Student: The target is the molybdopterin synthase sulfur carrier subunit from Pseudomonadota, with this sequence: MSKPITLLYFAWLRERIGLAHEEIVLPDDVDTVEALIGYLRARGPRYAEALRPHETIRCAINQDFVEAGSRIHANDEVAFFPPVTGG

The starting nanobody, numbered sequentially along its chain, is: DVQLQASGGGSVQAGGSLRLSCVASQNVSDFLMVGWYRQVPGSQRERVALIFQTDTIYAGSVEGRFTISRDNAKNSIYLQMNNLKPEDSAVYYCRAMLRTSYWGQGTQVTVSS

Computed backbone of the complex, before any changes:
């Protein structure tokens, strides 16, 4: 069963990818943030450049910061931010 | 610990305007992201508008009609809603994110045709 999700991109990620947001449908086997990043990188060079390995990128699911192993469910909002000092 | 208090809802005819306000218990500039969501009974809350630093994102259904802003001096987050439609009727919730996110209590917006 496919997973529709919303992706949000901010700051230099938004500029590099060329989109502020998009809706996509993920395969069932893309079920973590880490897997999602790999999936997005494979979509094209803009994504691969924005989501380079070793780049520290913060991720939030439904506006809660999450780790790379966190699971993604249908209808989640997954946001990517540059590394920022939140406190 | 963070408290958000939303206000400004009410009843208005289609084509009208409302301005929602959300007052935070701490400096609004401390939040990484602020925004407004809305919910009709029986549905999930949906994103209306977000601010991250100077970037804004709007739902397609409200783009061009709604404007999100924040006023650091007043510790407030605003949603200016113009050209309101009956489809905009919902409870509107403000939300703010530090490490995790916090919700306001909601304010009802009712748009009649």
């Amino acid at each position: 069963m496919s997973k529709p999700i919303t992706l949000l991109y901010f700051a230099w990620l938004r500029e590099r990818i060329g989109l502020a947001h998009e809706e996509i449908v993920l395969p069932d086997d893309v079920d973590t943030v880490e897997a999602l990043i790999g999936y997005l990188r494979a979509r094209g060079p803009r994504y691969a450049e924005a989501l380079r390995p070793h780049e520290t990128i913060r991720c939030a699911i439904n506006q809660d910061f999450v780790e790379a192993g966190s699971r993604i469910h249908a209808n989640d909002e997954v946001a990517f931010f540059p590394p920022v000092t939140g406190g | 610990d963070v408290q958000l208090q939303a206000s400004g809802g009410g009843s208005v005819q289609a084509g009208g305007s409302l301005r929602l306000s959300c007052v935070a218990s701490q400096n609004v500039s401390d939040f990484l992201m602020v925004g407004w969501y809305r919910q009709v009974p029986g549905s999930q809350r949906e994103r209306v508008a977000l601010i991250f630093q100077t970037d804004t994102i709007y739902a397609g259904s409200v783009e061009g009609r709604f404007t999100i802003s924040r006023d650091n001096a007043k510790n407030s987050i605003y949603l200016q809603m113009n050209n309101l439609k009956p489809e905009d009727s919902a409870v509107y919730y403000c939300r703010a994110m530090l490490r995790t996110s916090y919700w306001g209590q909601g304010t009802q917006v009712t748009v009649s045709s």

Tutor: Every structure and binding outcome here is a prediction, with no measurement behind it.

Student: The first round is Y58W/M97I/S101D. The binder's Y58, in CDR2, has no steady contact. In CDR3, M97 lies against target Q63, D64 and F65, while S101 touches Q63 and hydrogen-bonds to D64. Is this an upgrade?

Tutor: No, a predicted downgrade, with no reliable binding pose. An aspartate at 101 might repel target D64, but the substitutions can't be separated. The starting design remains the running best.

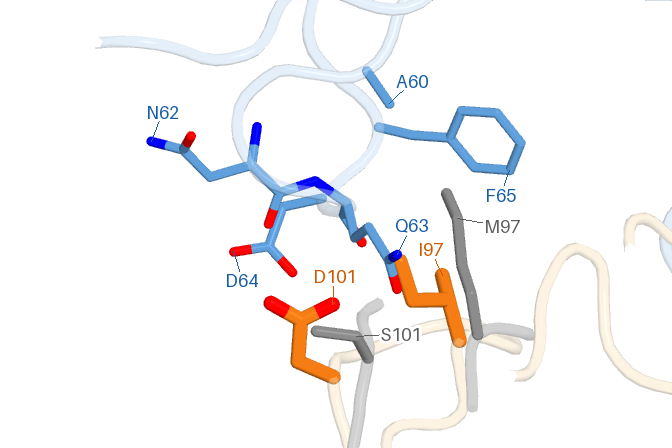
M97I and S101D near target Q63, D64 and F65, with the variant laid onto the earlier pose; old side chains are gray, new ones orange and target residues blue. Throughout, dashed lines are the polar contacts of just the one model drawn; some don't hold up in repeat predictions, and the text doesn't count them.

Student: The binder's F52, in CDR2, rests on target F10, F81 and P82. What's the verdict on F52W?

Tutor: Unfavorable: weaker predicted binding, and no convincing placement. Tryptophan is still aromatic, but its larger ring may fit this hydrophobic patch poorly. F52 stays.

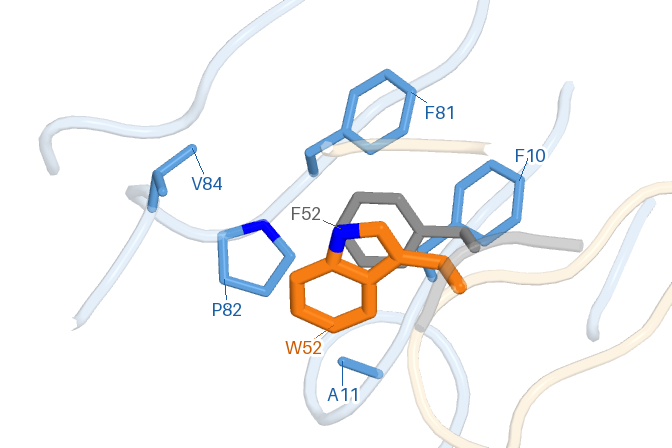
F52W beside target F10, F81 and P82.

Student: In CDR3, R95 hydrogen-bonds to the backbone of target N62 and leans on Q63, while L98 only grazes F65. Does R95Q/L98R favor binding or disfavor it?

Tutor: The prediction favors it, making this the running best. Q95 hydrogen-bonds to target Q63 and lies against it, while R98 still only grazes F65. The binder's M33 loses contact with Q63, and M97 with D64. Glutamine can both donate and accept hydrogen bonds, so it plausibly suits Q63, though neither substitution is seen alone.

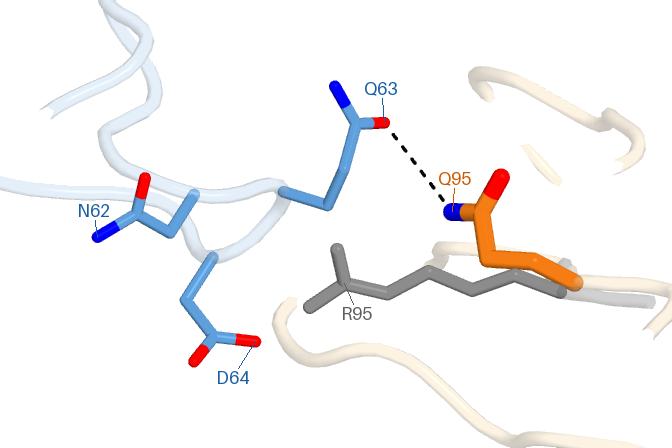
R95Q beside target N62, Q63 and D64.

Student: Also in CDR3, R99 lies against target F65 and shares a backbone hydrogen bond with it, and T100 hydrogen-bonds to D64. If I drop R99L/T100Y from the panel, do I miss a better binder?

Tutor: No, drop it; predicted binding declines sharply, and no dependable pose emerges. Losing arginine's charge or threonine's hydrogen bond could matter, as could tyrosine's bulk.

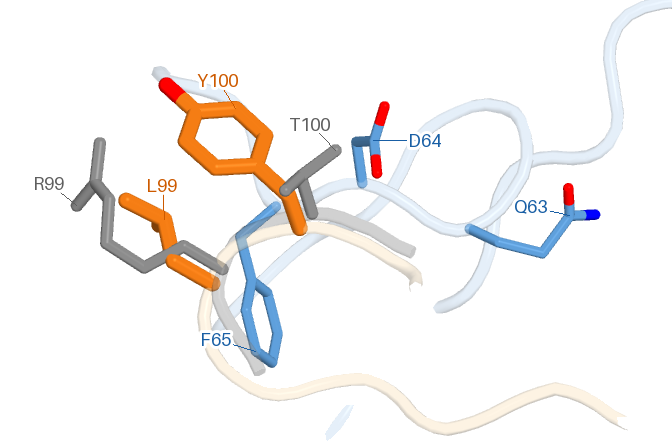
R99L and T100Y near target Q63, D64 and F65.

Student: Q53, in CDR2, just brushes target V84. Up, down or flat: how does Q53W affect binding?

Tutor: Down, in the prediction. W53 finds no steady partner, so the large ring seems to add nothing. So small a contact change doesn't really explain the decline. Q53 stays.

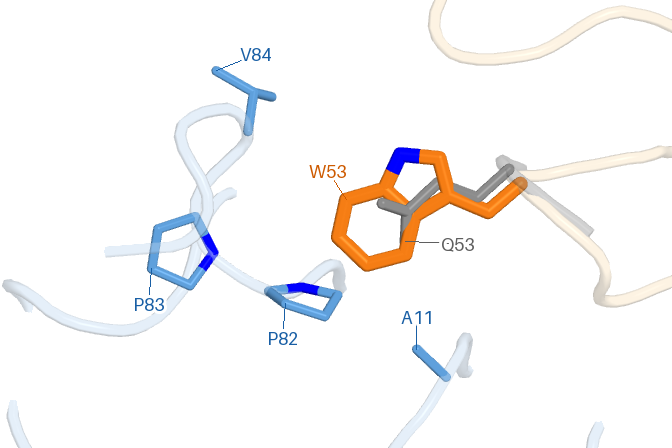
Q53W near target P82, P83 and V84.

Student: The binder's S101 now hydrogen-bonds to the backbone of target Q63, and through its own backbone to D64. Is S101G an upgrade?

Tutor: Yes, a predicted upgrade, and the new running best. G101 bonds backbone to backbone with Q63 and keeps the bond to D64. The framework also gains contacts: Y37 with target E77, Q44 with N75, and W103 with Q63. Lacking a side chain, glycine probably lets the backbones approach more comfortably.

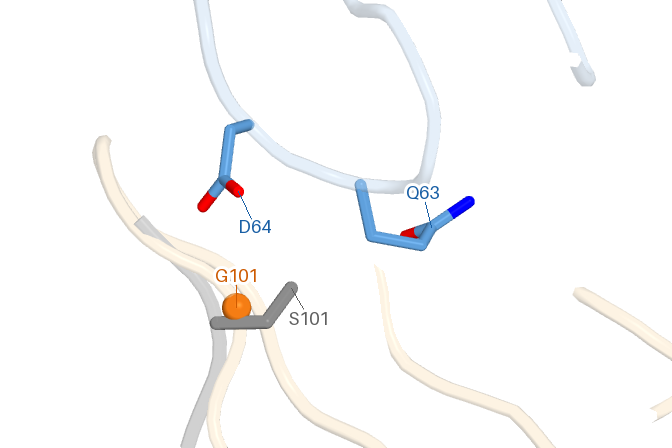
S101G beside target Q63 and D64.

Student: D55, in CDR2, touches target F10, hydrogen-bonds to the A11 backbone and forms a salt bridge with R14. T100 now only skims Q63 and D64. What's the verdict on D55Y/T100L?

Tutor: Unfavorable: much weaker predicted binding. Y55 lies against target A11 and R14 and hydrogen-bonds to E15, but the salt bridge and the bond to A11 are gone. L100 stays peripheral. I suspect the lost negative charge, although the pair can't establish that.

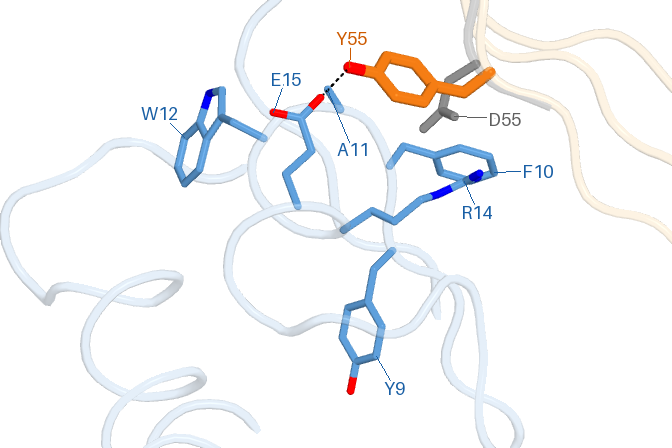
D55Y among target F10, A11, R14 and E15.

Student: L32, in CDR1, sits against target F65, F81 and V84. F52 covers F10, F81, P82 and V84, and the backbone of T56, in CDR2, hydrogen-bonds to R14. Does L32I/F52W/T56I favor binding or disfavor it?

Tutor: The prediction disfavors it. I32 keeps only F65, W52 trades V84 for A11, I56 preserves the backbone bond, and T100 gains contact with D64. F52W is already unfavorable alone, and isoleucine's earlier branching may shorten the reach of position 32.

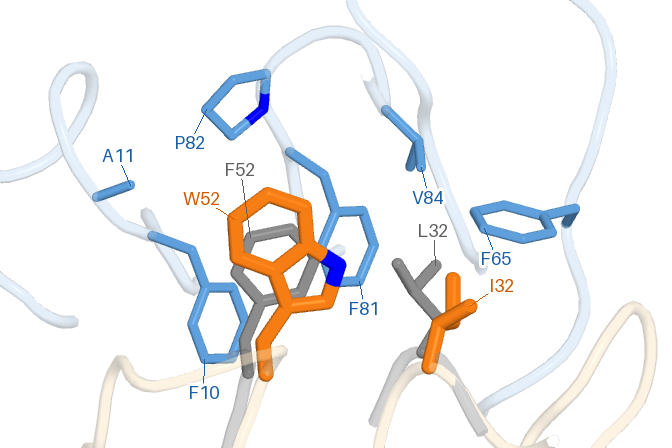
F52W and L32I beside target F10, F65, F81 and V84.

Student: L32P/R99V changes that same leucine on target F65, F81 and V84, plus the arginine lying along F65. Would dropping it mean missing a better binder?

Tutor: No, predicted binding falls steeply. P32 reaches only F65, and V99 keeps the backbone bond but loses the packing against that ring. The binder's M97 regains D64, while Q44 loses N75. Both shorter side chains cover less of the target, which may be the cost.

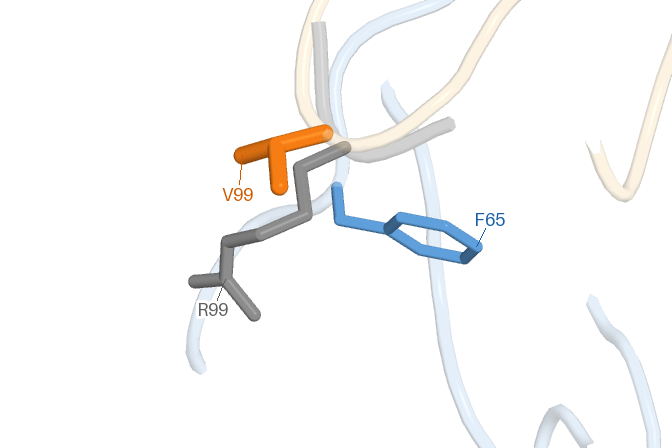
R99V beside target F65.

Student: Take R99V alone, replacing the arginine that touches and backbone-bonds to target F65. Up, down or flat?

Tutor: Far down, as modelled. V99 retains both interactions with F65, and target F81 gains the binder's M97 while losing L32. Those contacts don't explain so large a fall. Arginine's length or its charge, near an acidic stretch of the target, may matter.

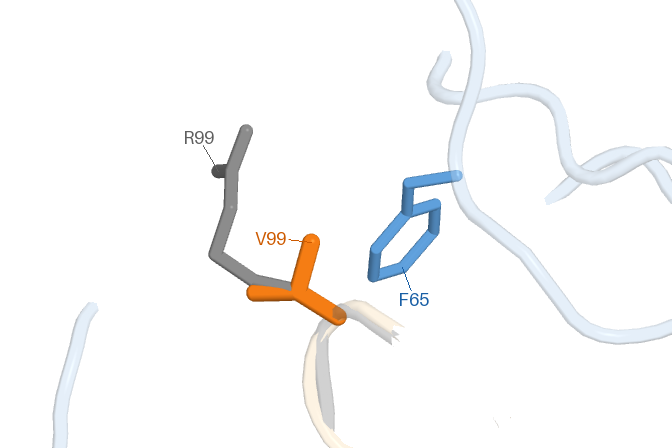
R99V, as a single substitution, beside target F65.

Student: F52 covers target F10, F81, P82 and V84, whereas Y58 hardly reaches H21. Is F52A/Y58K an upgrade?

Tutor: No, a large predicted downgrade, without a credible pose. Alanine would leave much of the hydrophobic patch uncovered. That is the likelier cause, though Y58K may contribute.

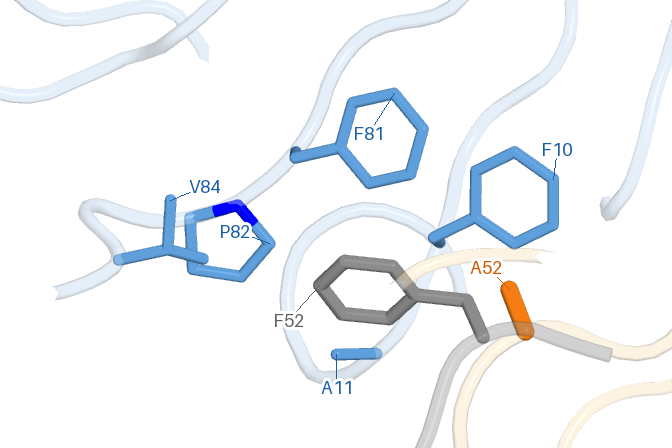
F52A facing target F10, F81, P82 and V84.

Student: L50, in CDR2, touches target F10. D55 engages F10, A11 and R14, and G101 bonds through its backbone to Q63 and D64. What's the verdict on L50Y/D55F/G101P?

Tutor: Unfavorable: far weaker predicted binding, with no settled placement. Phenylalanine can't form a salt bridge, proline has no backbone NH to donate, and tyrosine may crowd F10. Any of these could be responsible.

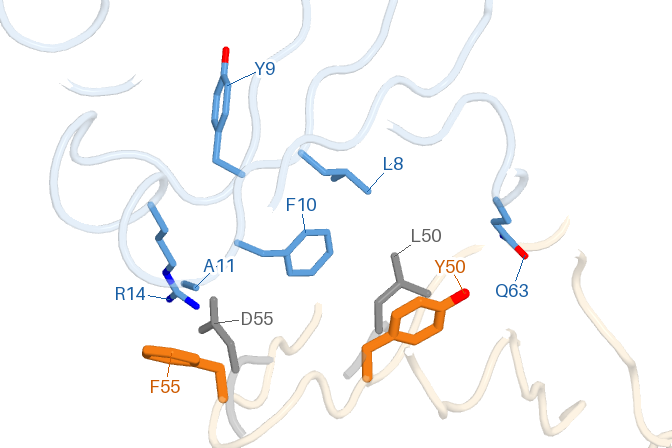
D55F and L50Y near target F10, A11 and R14.

Student: The binder's T100 makes only glancing contact with target Q63 and D64. Does T100K favor binding or disfavor it?

Tutor: Neither, the prediction suggests. K100 is just as marginal and forms no salt bridge with D64, so a nearby opposite charge seems insufficient. The running best keeps T100.

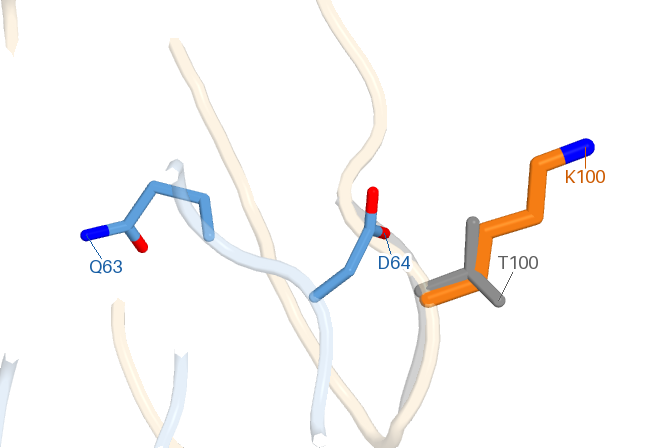
T100K near target Q63 and D64.

Student: L32 meets target F65, F81 and V84, and F52 shares that surface, extending to F10 and P82. Would I miss a better binder by dropping L32F/F52R?

Tutor: No, drop it; modelled binding declines greatly, and the pose becomes uncertain. Arginine would put a charge on a nonpolar patch, and phenylalanine may be too bulky at 32.

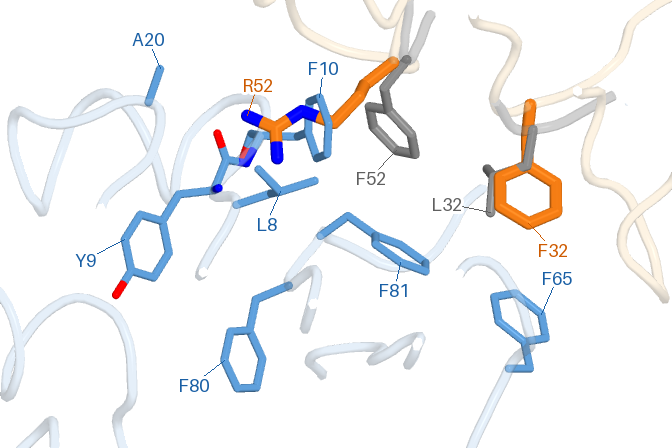
F52R and L32F near target F10, F65 and F81, with the variant laid onto the earlier pose.

Student: And F52D alone, replacing the ring on target F10, F81, P82 and V84: up, down or flat?

Tutor: Steeply down in the prediction, with no trustworthy pose. Aspartate is short and costly to pull out of water. Together with the other variants here, it suggests the site wants a nonpolar group of about phenylalanine's size.

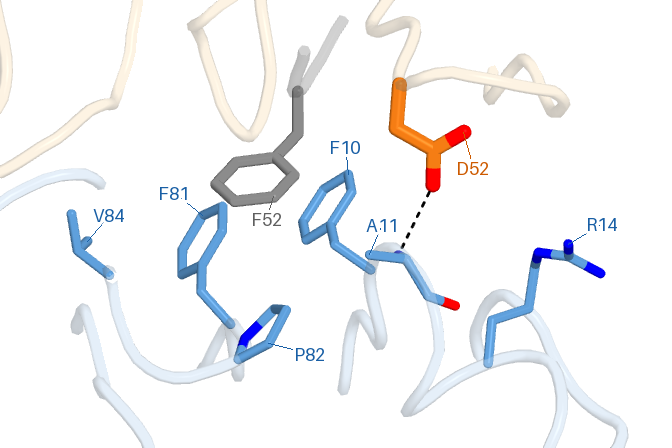
F52D facing target F10, F81, P82 and V84.

Student: D55 touches target F10, bonds to the A11 backbone and pairs with R14. I57, also in CDR2, rests on F10 and A20, and T100 skims Q63 and D64. Is D55E/I57V/T100K an upgrade?

Tutor: Yes, a predicted upgrade, and it becomes the running best. E55 keeps the aspartate's interactions and also lies against R14. V57 holds F10 but gives up A20, K100 stays marginal, and M97 regains D64. Since T100K alone changes little, the gain probably comes from CDR2. Glutamate's extra reach is a plausible reason, but I57V can't be excluded.

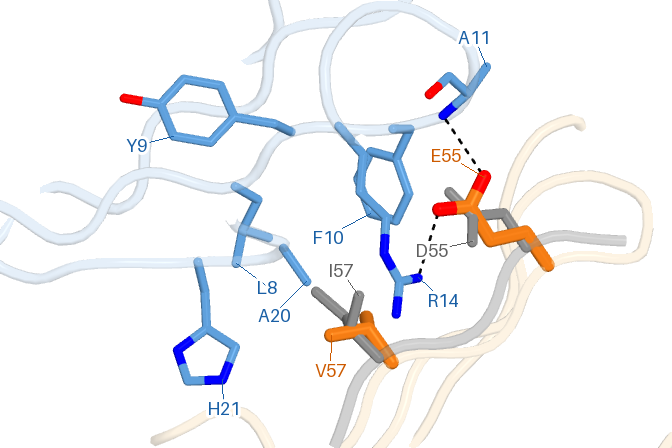
D55E and I57V near target F10, A11, R14 and A20.

Student: The binder's R99 and G101 make backbone hydrogen bonds along target Q63, D64 and F65, with R99 also touching F65. What's the verdict on R99E/G101Y?

Tutor: Unfavorable: much weaker predicted binding, and no reliable arrangement. Glutamate brings negative charge toward target D64 and E67, while tyrosine adds bulk where the backbones meet. Either could disrupt the pairing.

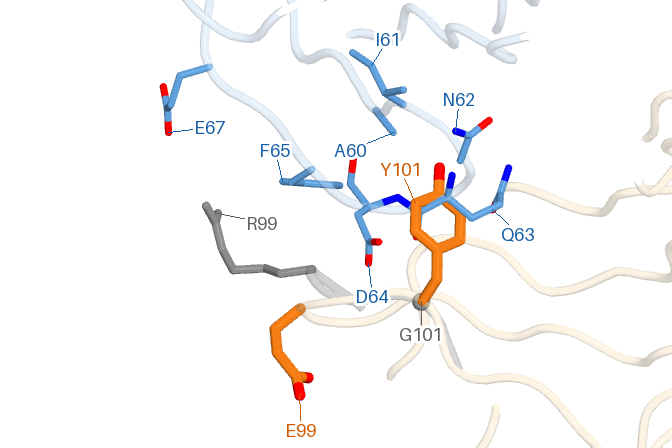
G101Y and R99E near target Q63, D64, F65 and E67, with the variant laid onto the earlier pose.

Student: G101T changes only the glycine bonded to target Q63 and D64. Does it favor binding or disfavor it?

Tutor: The prediction strongly disfavors it and yields no convincing pose. Glycine also does better than serine here, so I infer that there is little room, or that the backbone needs a shape that side chains hinder.

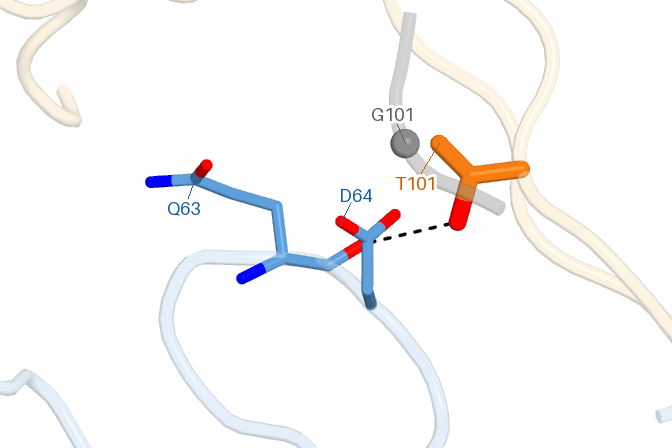
G101T beside target Q63 and D64.

Student: In CDR1, L32 touches target F65, F81 and V84, and M33 touches F10 and F81. M97 lies across A60, Q63, D64 and F65. If I drop L32F/M33Y/M97F, do I miss a better binder?

Tutor: No, predicted binding drops heavily, with no dependable placement. Rigid rings may overfill spaces that flexible aliphatic chains fit, though no single substitution can be blamed.

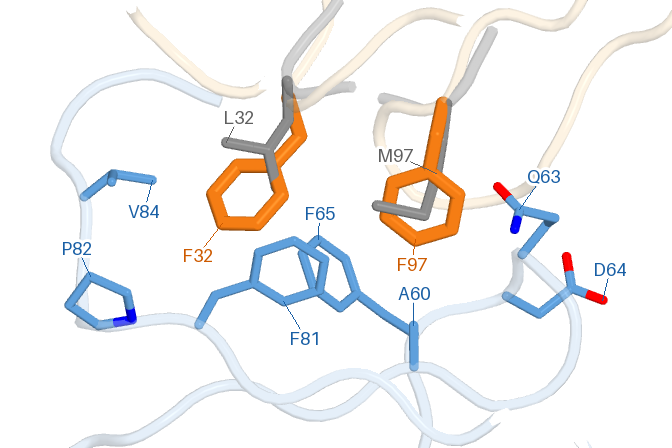
M97F and L32F near target Q63, F65, F81 and V84.

Student: Which design is best overall?

Tutor: The one carrying D55E/I57V/R95Q/L98R/T100K/S101G. It is predicted to bind far better than the start, with moderate confidence in its interface. Its sequence is: DVQLQASGGGSVQAGGSLRLSCVASQNVSDFLMVGWYRQVPGSQRERVALIFQTETVYAGSVEGRFTISRDNAKNSIYLQMNNLKPEDSAVYYCQAMRRKGYWGQGTQVTVSS

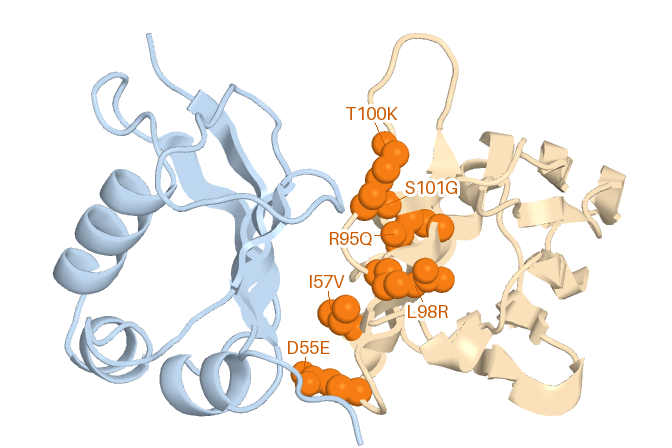
The whole final complex, with the target pale blue, the binder pale orange and side chains that differ from the start as orange spheres.

Student: What does this target want from a binder?

Tutor: The predictions favor a fitted hydrophobic cover for target F10, F65, F81 and V84, supplied by the binder's F52, L32, M33, V57 and M97. Phenylalanine is preferred at 52, and the variants with extra aromatic bulk around this surface all fare worse.

At one edge, they favor an acidic residue at binder position 55, glutamate in the best design, facing target R14 and the A11 backbone. In the framework, the binder's R47 and Y37 engage target E77.

Along target Q63, D64 and F65, they favor backbone pairing with glycine at binder position 101 and arginine at 99. Q95 offers Q63 a polar partner, though its individual benefit is uncertain, and position 100 accepts threonine or lysine.

The predictions argue against charging or resizing position 52, removing the acid at 55, replacing R99, or adding a side chain at 101.